# A nanobody interface with Endonuclease V

The target is Endonuclease V from Thermoprotei.

Target sequence: MSIDLGYVFVERLDFKKARVVQEELSKRVIVEDKFIFPPKFIAGLDISYKKGKAVACCVILDYETLNVTEVRLVKEEVRIPYVPTFLAYRELPYYVYLCYDLKNRNDIVVFVDGHGLAHPRKMGIACHLGVTLNIPTVGVAKKILVGKIKTIDNKKYLALNDEIIVAVIIEREKHSPIYVSPGHRVSLKTAEKLVLRTLTSKYRLPKPIQLAHFYSKKESKRI

Starting nanobody, numbered sequentially along the chain: QLQLVESGGGLVQAGGSLRLSCTASGSTYDMGWFRQGPGKEREFVAYIFLTGDITYYADSVKGRFTISRDNAKNTLYLQMNSLKSEDTAVYYCAARGLLRPGIVVWGKGTRVTVSS

The predicted pose of the binder on its target:
């Protein structure tokens, strides 16, 4: 019998195990600035899927100039099914691969297309990546996942239970809003500053994520 | 390509202990142990996350087996205590490698026989 035991491991790993990992990691999230500010580098992550393959990209910029210093790509077969509340289970290994040599650094902040704290369990993909590699991370999302809009001093936020601020909403003329939430080792105030610095007039998303999106999409179309 | 090599299997009397090892040829993301007993389907035994301190066990081995990993040595362990005849099986190491995280790799297995 040549049953593929690799398939059994992946396809039979139930959501109970995935939830245990998520719950243990959530206890380690730090939403205070525990890195060198300003960072020397800023990175963006994105992933695209086509024909059973994932293409994930990490783009690293010099923070001062916003010039690209590095582009990283991985293209691999995907055998783990998509499950909405466990997106990190599917995507996190690719981001860990791309960012592994960044672990424990304090001179770089990584932007992830997705949420950080603004998640039902305060454990979005940006939080997952940050605590797994112990790196500073920020979530930048295109849609609200949880929380209600709360205005404080003419600024809009997402709040859980009308009390707990989990994201700031950045609204700009001619663009749909973006939702910025802390991941790991970055406060909400600092996350906002970093994102604002990296926004350009042409694009909705900050430059590191926008470039990661461009490269991952471009590579995925070649499949 | 990531390769996994198990060792430490053998014959042991009921109530005894064995320690299994699995050496990976490169860095791994998550890892686990599975086993296949005579005439039985393969079953999950234990799981360990990249960080080494997040684990999960099958009910049949909880309290008796301990999974651990040494990331500096790319090595996974399974400490098996209070062994029972029903623990007789070929034990397989499984992992996702950091270089190819969409692919699960398996070892060839190591045999454990628990005699009465």
């Amino acid at each position: 019998m040549s049953i593929d035991l690799g398939y059994v491991f992946v396809e039979r790993l139930d959501f109970k195990k995935a939830r245990v990992v998520q719950e243990e990691l959530s206890k380690r999230v730090i939403v205070e600035d525990k890195f060198i500010f300003p960072p020397k580098f800023i990175a963006g992550l994105d992933i695209s899927y086509k024909k059973g393959k994932a293409v994930a990209c990490c783009v690293i910029l010099d923070y001062e100039t916003l010039n690209v210093t590095e582009v990283r790509l991985v293209k691999e077969e995907v055998r783990i099914p998509y499950v909405p509340t466990f997106l990190a289970y599917r995507e996190l290994p690719y981001y860990v691969y791309l960012c592994y040599d960044l672990k424990n650094r304090n001179d770089i902040v990584v932007f992830v297309d997705g949420h950080g704290l603004a998640h039902p369990r305060k454990m979005g993909i940006a939080c997952h990546l940050g605590v797994t590699l112990n790196i500073p991370t920020v979530g930048v999302a295109k849609k609200i996942l949880v929380g209600k809009i709360k205005t404080i001093d003419n600024k809009k936020y997402l709040a859980l239970n009308d009390e707990i601020i989990v994201a700031v909403i950045i609204e700009r003329e001619k663009h749909s809003p973006i939702y910025v939430s802390p991941g790991h080792r970055v406060s909400l105030k600092t996350a906002e500053k970093l994102v604002l610095r990296t926004l350009t007039s042409k694009y909705r998303l900050p430059k590191p994520i926008q470039l990661a999106h461009f490269y991952s999409k471009k590579e995925s179309k070649r499949i | 390509q990531l390769q996994l090599v198990e060792s430490g299997g053998g014959l042991v009397q009921a109530g005894g202990s064995l320690r299994l090892s699995c050496t990976a040829s490169g860095s791994t993301y998550d890892m686990g142990w599975f086993r296949q007993g005579p005439g039985k389907e393969r079953e999950f035994v234990a799981y360990i996350f990249l960080t080494g301190d997040i684990t999960y066990y099958a009910d049949s081995v909880k309290g008796r087996f301990t999974i651990s990993r040494d990331n500096a040595k790319n090595t996974l362990y399974l400490q098996m205590n209070s062994l029972k005849s029903e623990d007789t099986a070929v034990y397989y190491c499984a992992a996702r490698g950091l270089l190819r995280p969409g692919i699960v790799v398996w070892g060839k297995g190591t045999r454990v026989t628990v005699s009465s």

All structures and binding changes here are a model's predictions, not measurements.

## The CDR2 and CDR3 loops

The first step combines the binder mutations I54→W, A94→I and R96→Y. I54, in CDR2, rests on the target's helical V21, E24, L25 and R28. A94 meets target F9, and R96, in CDR3, grazes target I80, Y89 and P93. Predicted binding strength is far lower than for the starting design, which remains the baseline. The variant has no reliable placement. Crowding is plausible, but no single mutation can be blamed.

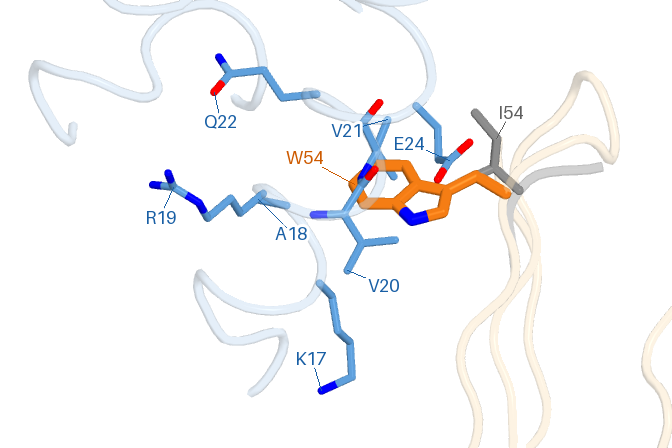
I54→W is overlaid on the earlier pose near target V20, V21 and E24, with the old side chain gray, the new one orange and target residues blue. Here and below, any dashes link polar atoms that lie close in one sampled model; the discussion ignores those that don't recur across predictions.

I103→Y changes a CDR3 residue that has no consistent target contact. The variant is predicted to bind worse and is dropped. Its position on the target is uncertain, so contacts cannot explain the loss.

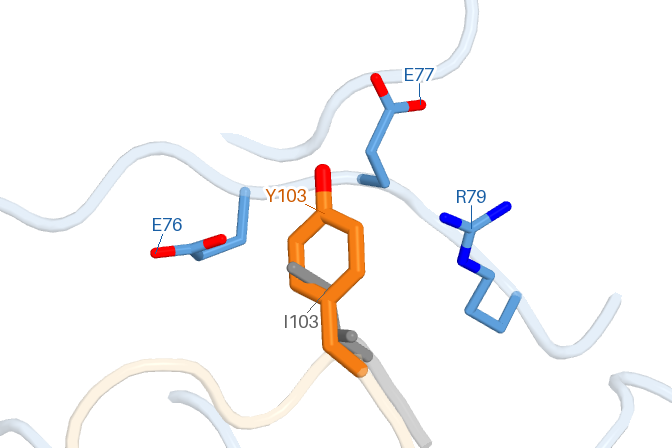
I103→Y is shown with target E76, E77 and R79.

F49→Y adds a hydroxyl to a CDR2 ring lying against target V21, L25 and T132. Per the model, the mutation probably enhances recognition, and it enters the baseline. The ring keeps its packing and gains hydrogen bonds to target H128 and T132. Tyrosine likely suits this site because it serves both the nonpolar surface and the polar groups beside it.

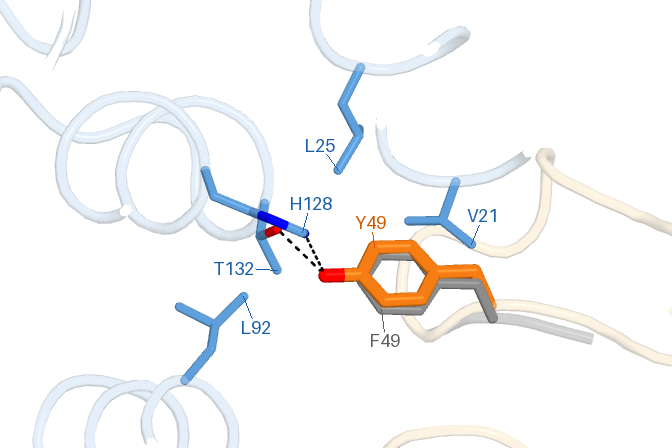
F49→Y is shown with target V21, L25, H128 and T132.

L99→K replaces a CDR3 leucine that leans on target Y97. For predicted binding, the mutation is beneficial, and it is carried forward. Lysine still touches Y97, as its long hydrocarbon stem allows. Elsewhere, binder R96 gains a hydrogen bond to the backbone of target Y89, and the backbone of binder G102 gains one to target Y94. The benefit may come from how this version of the loop settles, since lysine itself finds no new partner.

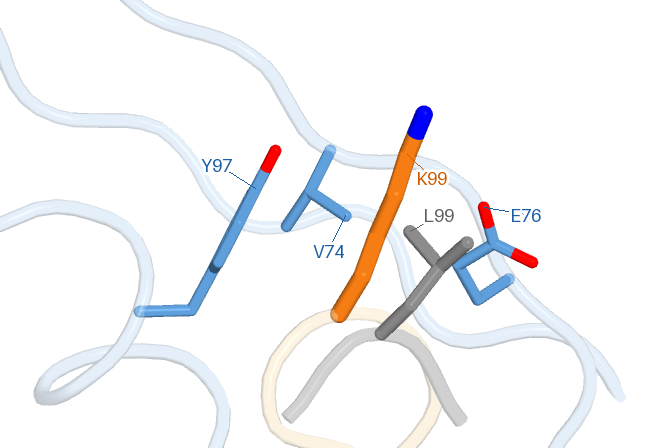
L99→K is shown with target V74, E76 and Y97.

The next step joins L50→F, P101→G and I103→L. In the baseline, L50 only brushes target V96, Y100 and T132, P101 sits on target P93 and Y94, and I103 now touches target E77. Relative to that baseline, predicted binding improves, and all three mutations are kept.

The binder shifts on the target. F50 lies against target V96, Y100, T132 and L133, L103 reaches target Y7 and I80, and G101 makes little contact. The larger ring may fill a hydrophobic patch while glycine lets CDR3 rearrange, but their contributions are not separated.

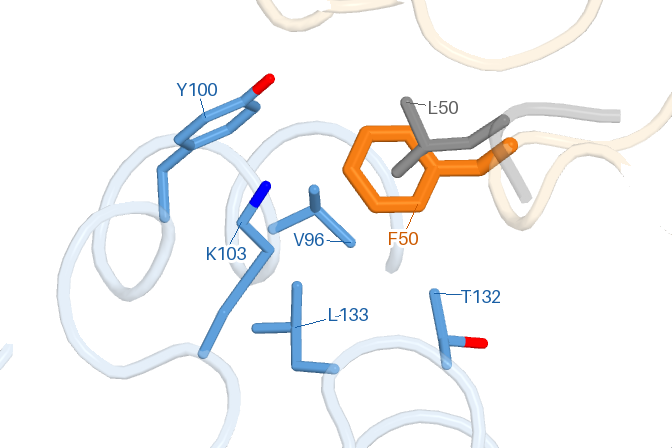
L50→F is shown with target V96, Y100, T132 and L133.

## The helical surface around target P93 and T132

Y49→F removes the binder hydroxyl that bonds to target H128 and T132. The model marks this as probably a much worse binder, so Y49 stays. Phenylalanine preserves the packing on target V21, L25 and T132 but cannot form the hydrogen bonds. The exchange has now been made in both directions, and both results point to the hydroxyl.

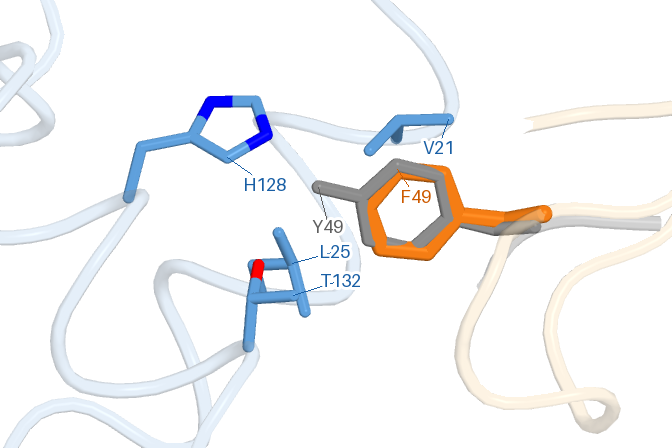
Y49→F is shown with target V21, L25, H128 and T132.

Y29→T shortens a CDR1 side chain that covers target P93 and V96. Modelled binding strength seems far lower than for the baseline, which stands. Threonine makes no lasting contact and the binder shifts, parting its F50 from target V96 and its I54 from target V21. The ring at 29 probably helps position the neighbouring loop as well.

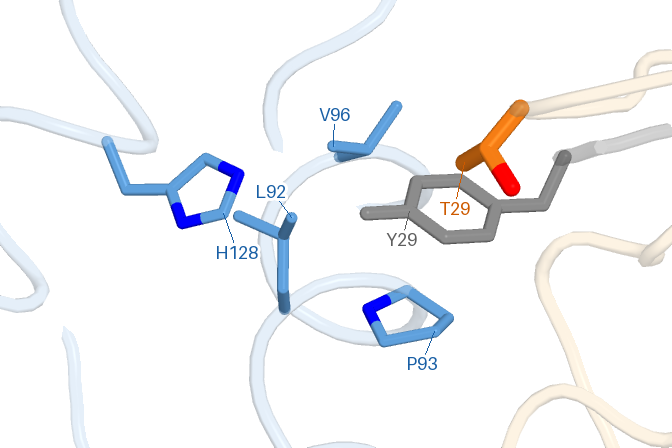
Y29→T is shown with target L92, P93 and V96.

Y29→V, T51→M and G101→D come together. Y29 rests on target P93 and V96, T51 meets target T132, and G101 skims target R90 and Y94. The variant is dropped, with much worse computed binding. No dependable complex emerges. Losing the ring at 29 may be enough, although the other mutations could contribute.

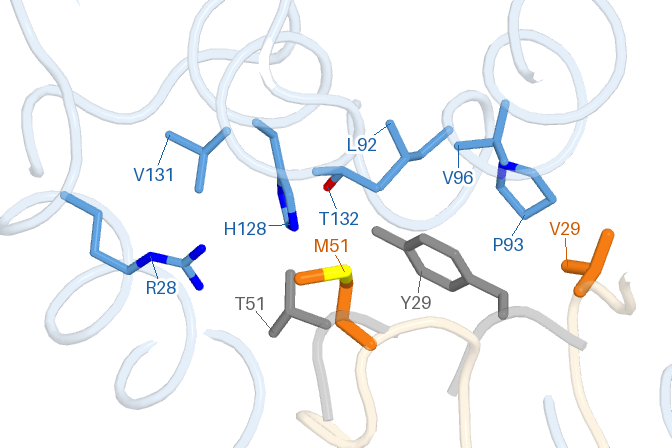
T51→M and Y29→V are shown with target R28, P93, V96 and T132.

Y29→F takes only the hydroxyl from the ring over target P93 and V96. Per the model, it probably leaves recognition intact, and the baseline retains tyrosine. Phenylalanine keeps those contacts and adds target L92. In contrast to binder position 49, this position appears to need only the ring.

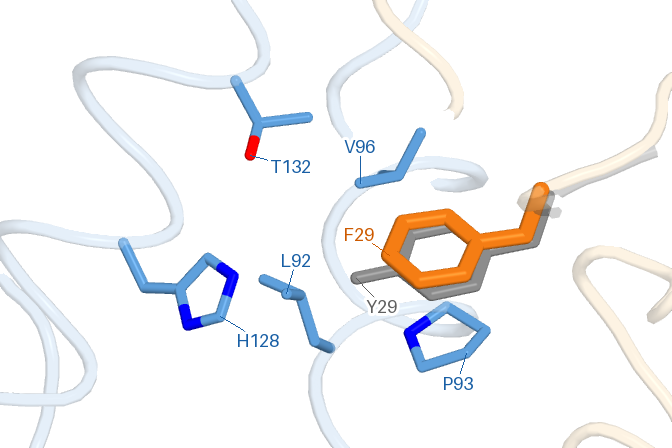
Y29→F is shown with target L92, P93 and V96.

## The framework edge and adjoining loops

Another step combines Y47→W, R96→M and L103→M. Y47, just before CDR2, contacts target K17 and V21, R96 lightly touches target Y89, and L103 meets target Y7 and I80. For predicted binding, the combination is very harmful, and it is discarded. The model cannot place this variant with confidence. Tryptophan's bulk or the loss of arginine could be responsible, but neither is isolated here.

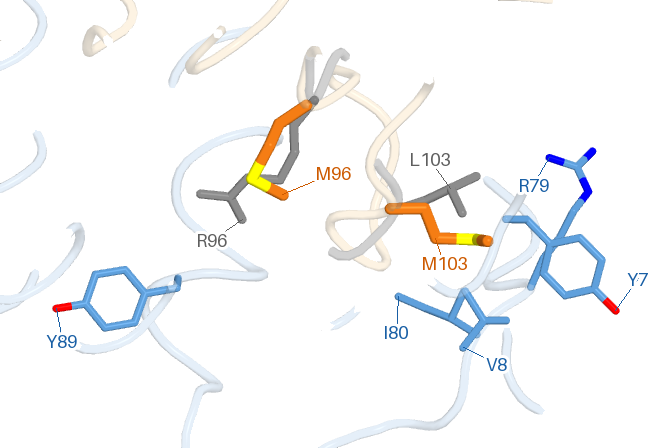
L103→M and R96→M are overlaid on the earlier pose near target Y7, I80 and Y89.

M31→S is tried with two reversions, F50→L and K99→L. M31 has no regular target partner, while F50 covers target V96, Y100, T132 and L133. K99 touches target V74 and Y97, and its backbone bonds to target Y94. Relative to the baseline, predicted binding persists about unchanged, and the mutations are not adopted.

L50 holds only target T132, and L99 lies against target Y94 and Y97. New contacts from binder F34 to target L13 and binder V104 to target V10 may compensate. At least in this combination, neither F50 nor K99 appears indispensable.

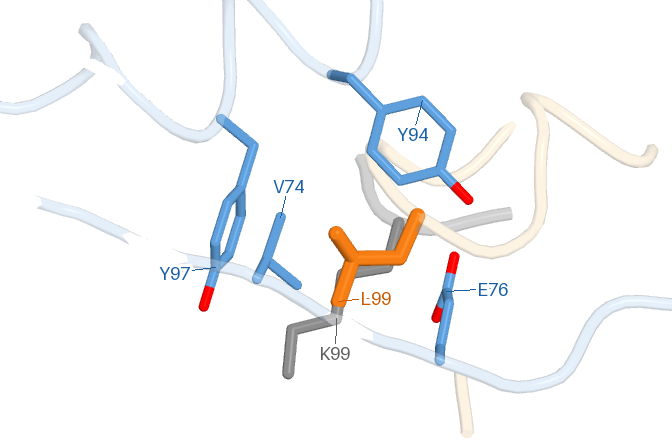
K99→L is shown with target V74, E76, Y94 and Y97.

F50→L next accompanies D53→I and I54→F. F50 occupies the patch around target V96 and L133, D53 forms a salt bridge with target R28, and I54 lies along the target helix from V21 to R28. This is probably a much worse binder by prediction, and the baseline holds. No clear binding arrangement is found. Because leucine at 50 is tolerated in the previous step, suspicion falls on the lost charge at 53 or the added bulk at 54.

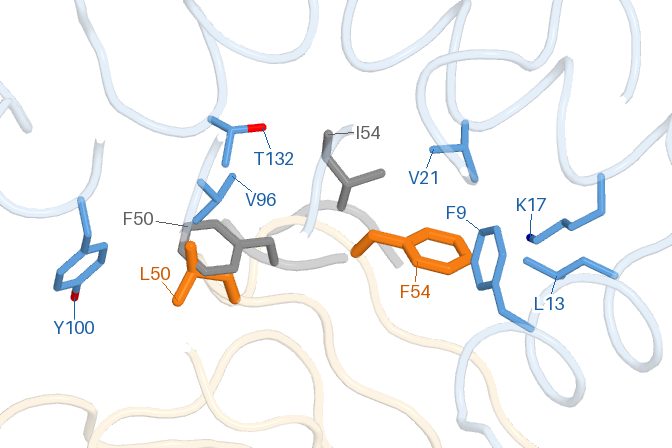
I54→F and F50→L are shown with target K17, V21, V96, Y100 and T132.

## CDR3 along target Y89 to Y97

R96→N replaces a binder arginine that only grazes target Y89. Predicted binding strength is far lower than for the baseline, so arginine remains. Asparagine touches target F9, and the contacts do not explain so large a loss. Arginine may support the loop's shape or supply a useful charge.

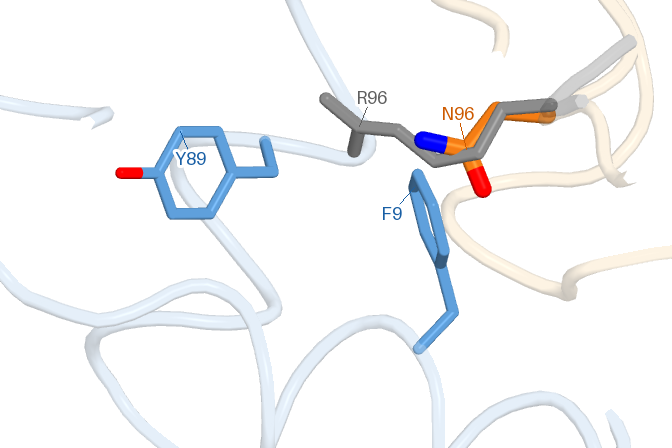
R96→N is shown with target F9 and Y89.

L98→W enlarges a binder residue that nestles against target V96 and Y97 and shares a backbone-to-backbone hydrogen bond with target Y94. The variant is expected to bind far worse and is dropped. Tryptophan keeps the packing partners but loses the hydrogen bond, and binder F50 comes away from target T132 and L133. The large ring probably pushes neighbouring contacts apart.

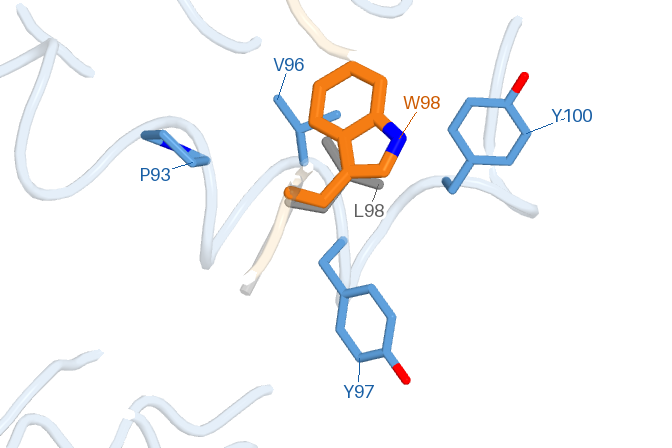
L98→W is shown with target P93, V96, Y97 and Y100.

## CDR2 beside target R28

D53→T changes the binder aspartate that pairs with target R28. Per the model, it probably impairs recognition severely, and it is not kept. Threonine forms a hydrogen bond to R28, but the salt bridge is gone and binder I54 loses its contact with that arginine. A neutral hydroxyl seems a poor substitute for the negative charge.

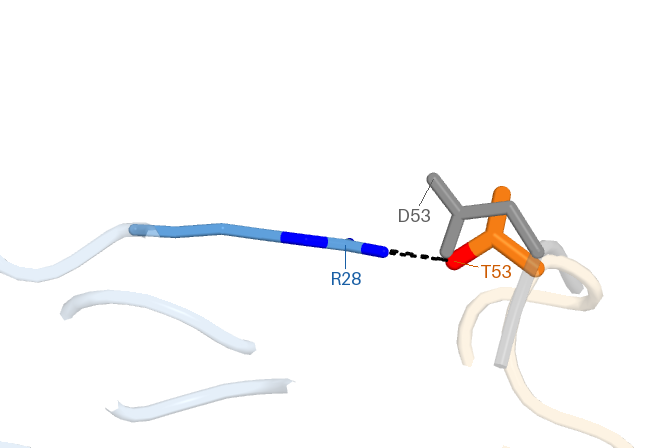
D53→T is shown with target R28.

I54→Y puts an aromatic ring where the binder's isoleucine meets target V21, E24, L25 and R28. For modelled binding, the mutation is very harmful, and the baseline is unchanged. The variant finds no convincing placement, like those carrying tryptophan or phenylalanine here. As a lone mutation, it gives the clearest sign that this helical surface may lack room for a ring.

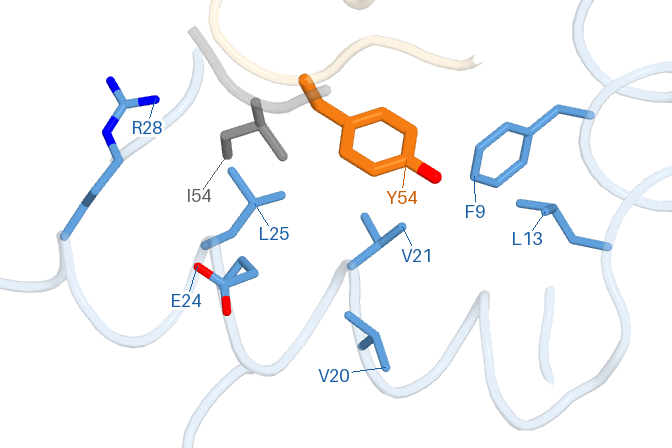
I54→Y is shown with target V21, E24, L25 and R28.

## The whole interface

The best design carries F49→Y, L50→F, L99→K, P101→G and I103→L. It is predicted to bind far better than the starting nanobody, with moderate confidence in the modelled interface.

Final sequence: QLQLVESGGGLVQAGGSLRLSCTASGSTYDMGWFRQGPGKEREFVAYIYFTGDITYYADSVKGRFTISRDNAKNTLYLQMNSLKSEDTAVYYCAARGLKRGGLVVWGKGTRVTVSS

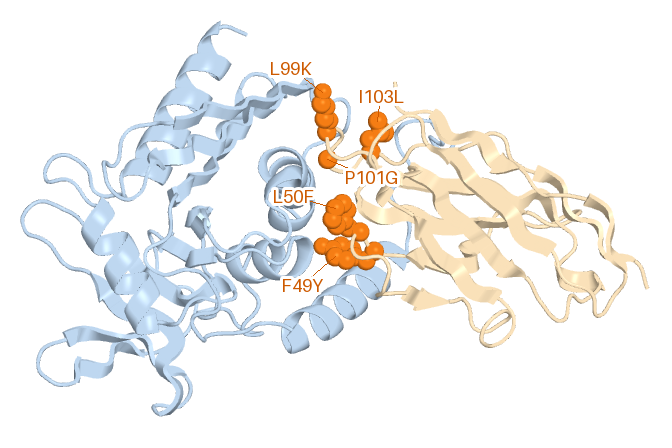
The final complex has the target in pale blue and the binder in pale orange, with side chains that differ from the start as orange spheres.

The predictions favor a binder that covers the target's helices with well-fitted hydrophobic side chains and a few specific polar contacts. They favor tyrosine at binder position 49, bonding to target H128 and T132, and tyrosine or phenylalanine at 29, over target P93 and V96. Aspartate at 53 pairs with target R28, while isoleucine at 54 and leucine at 98 provide compact packing. Arginine at 96 is preferred despite its slight contact. Binder F50, G101 and L103 are favored as a group and K99 helps when introduced, although positions 50 and 99 show some latitude.

The changes to avoid, on these predictions, are aromatic bulk at 54 or 98, tyrosine at 103, a small side chain at 29, asparagine at 96, and loss of the hydroxyl at 49 or the charge at 53.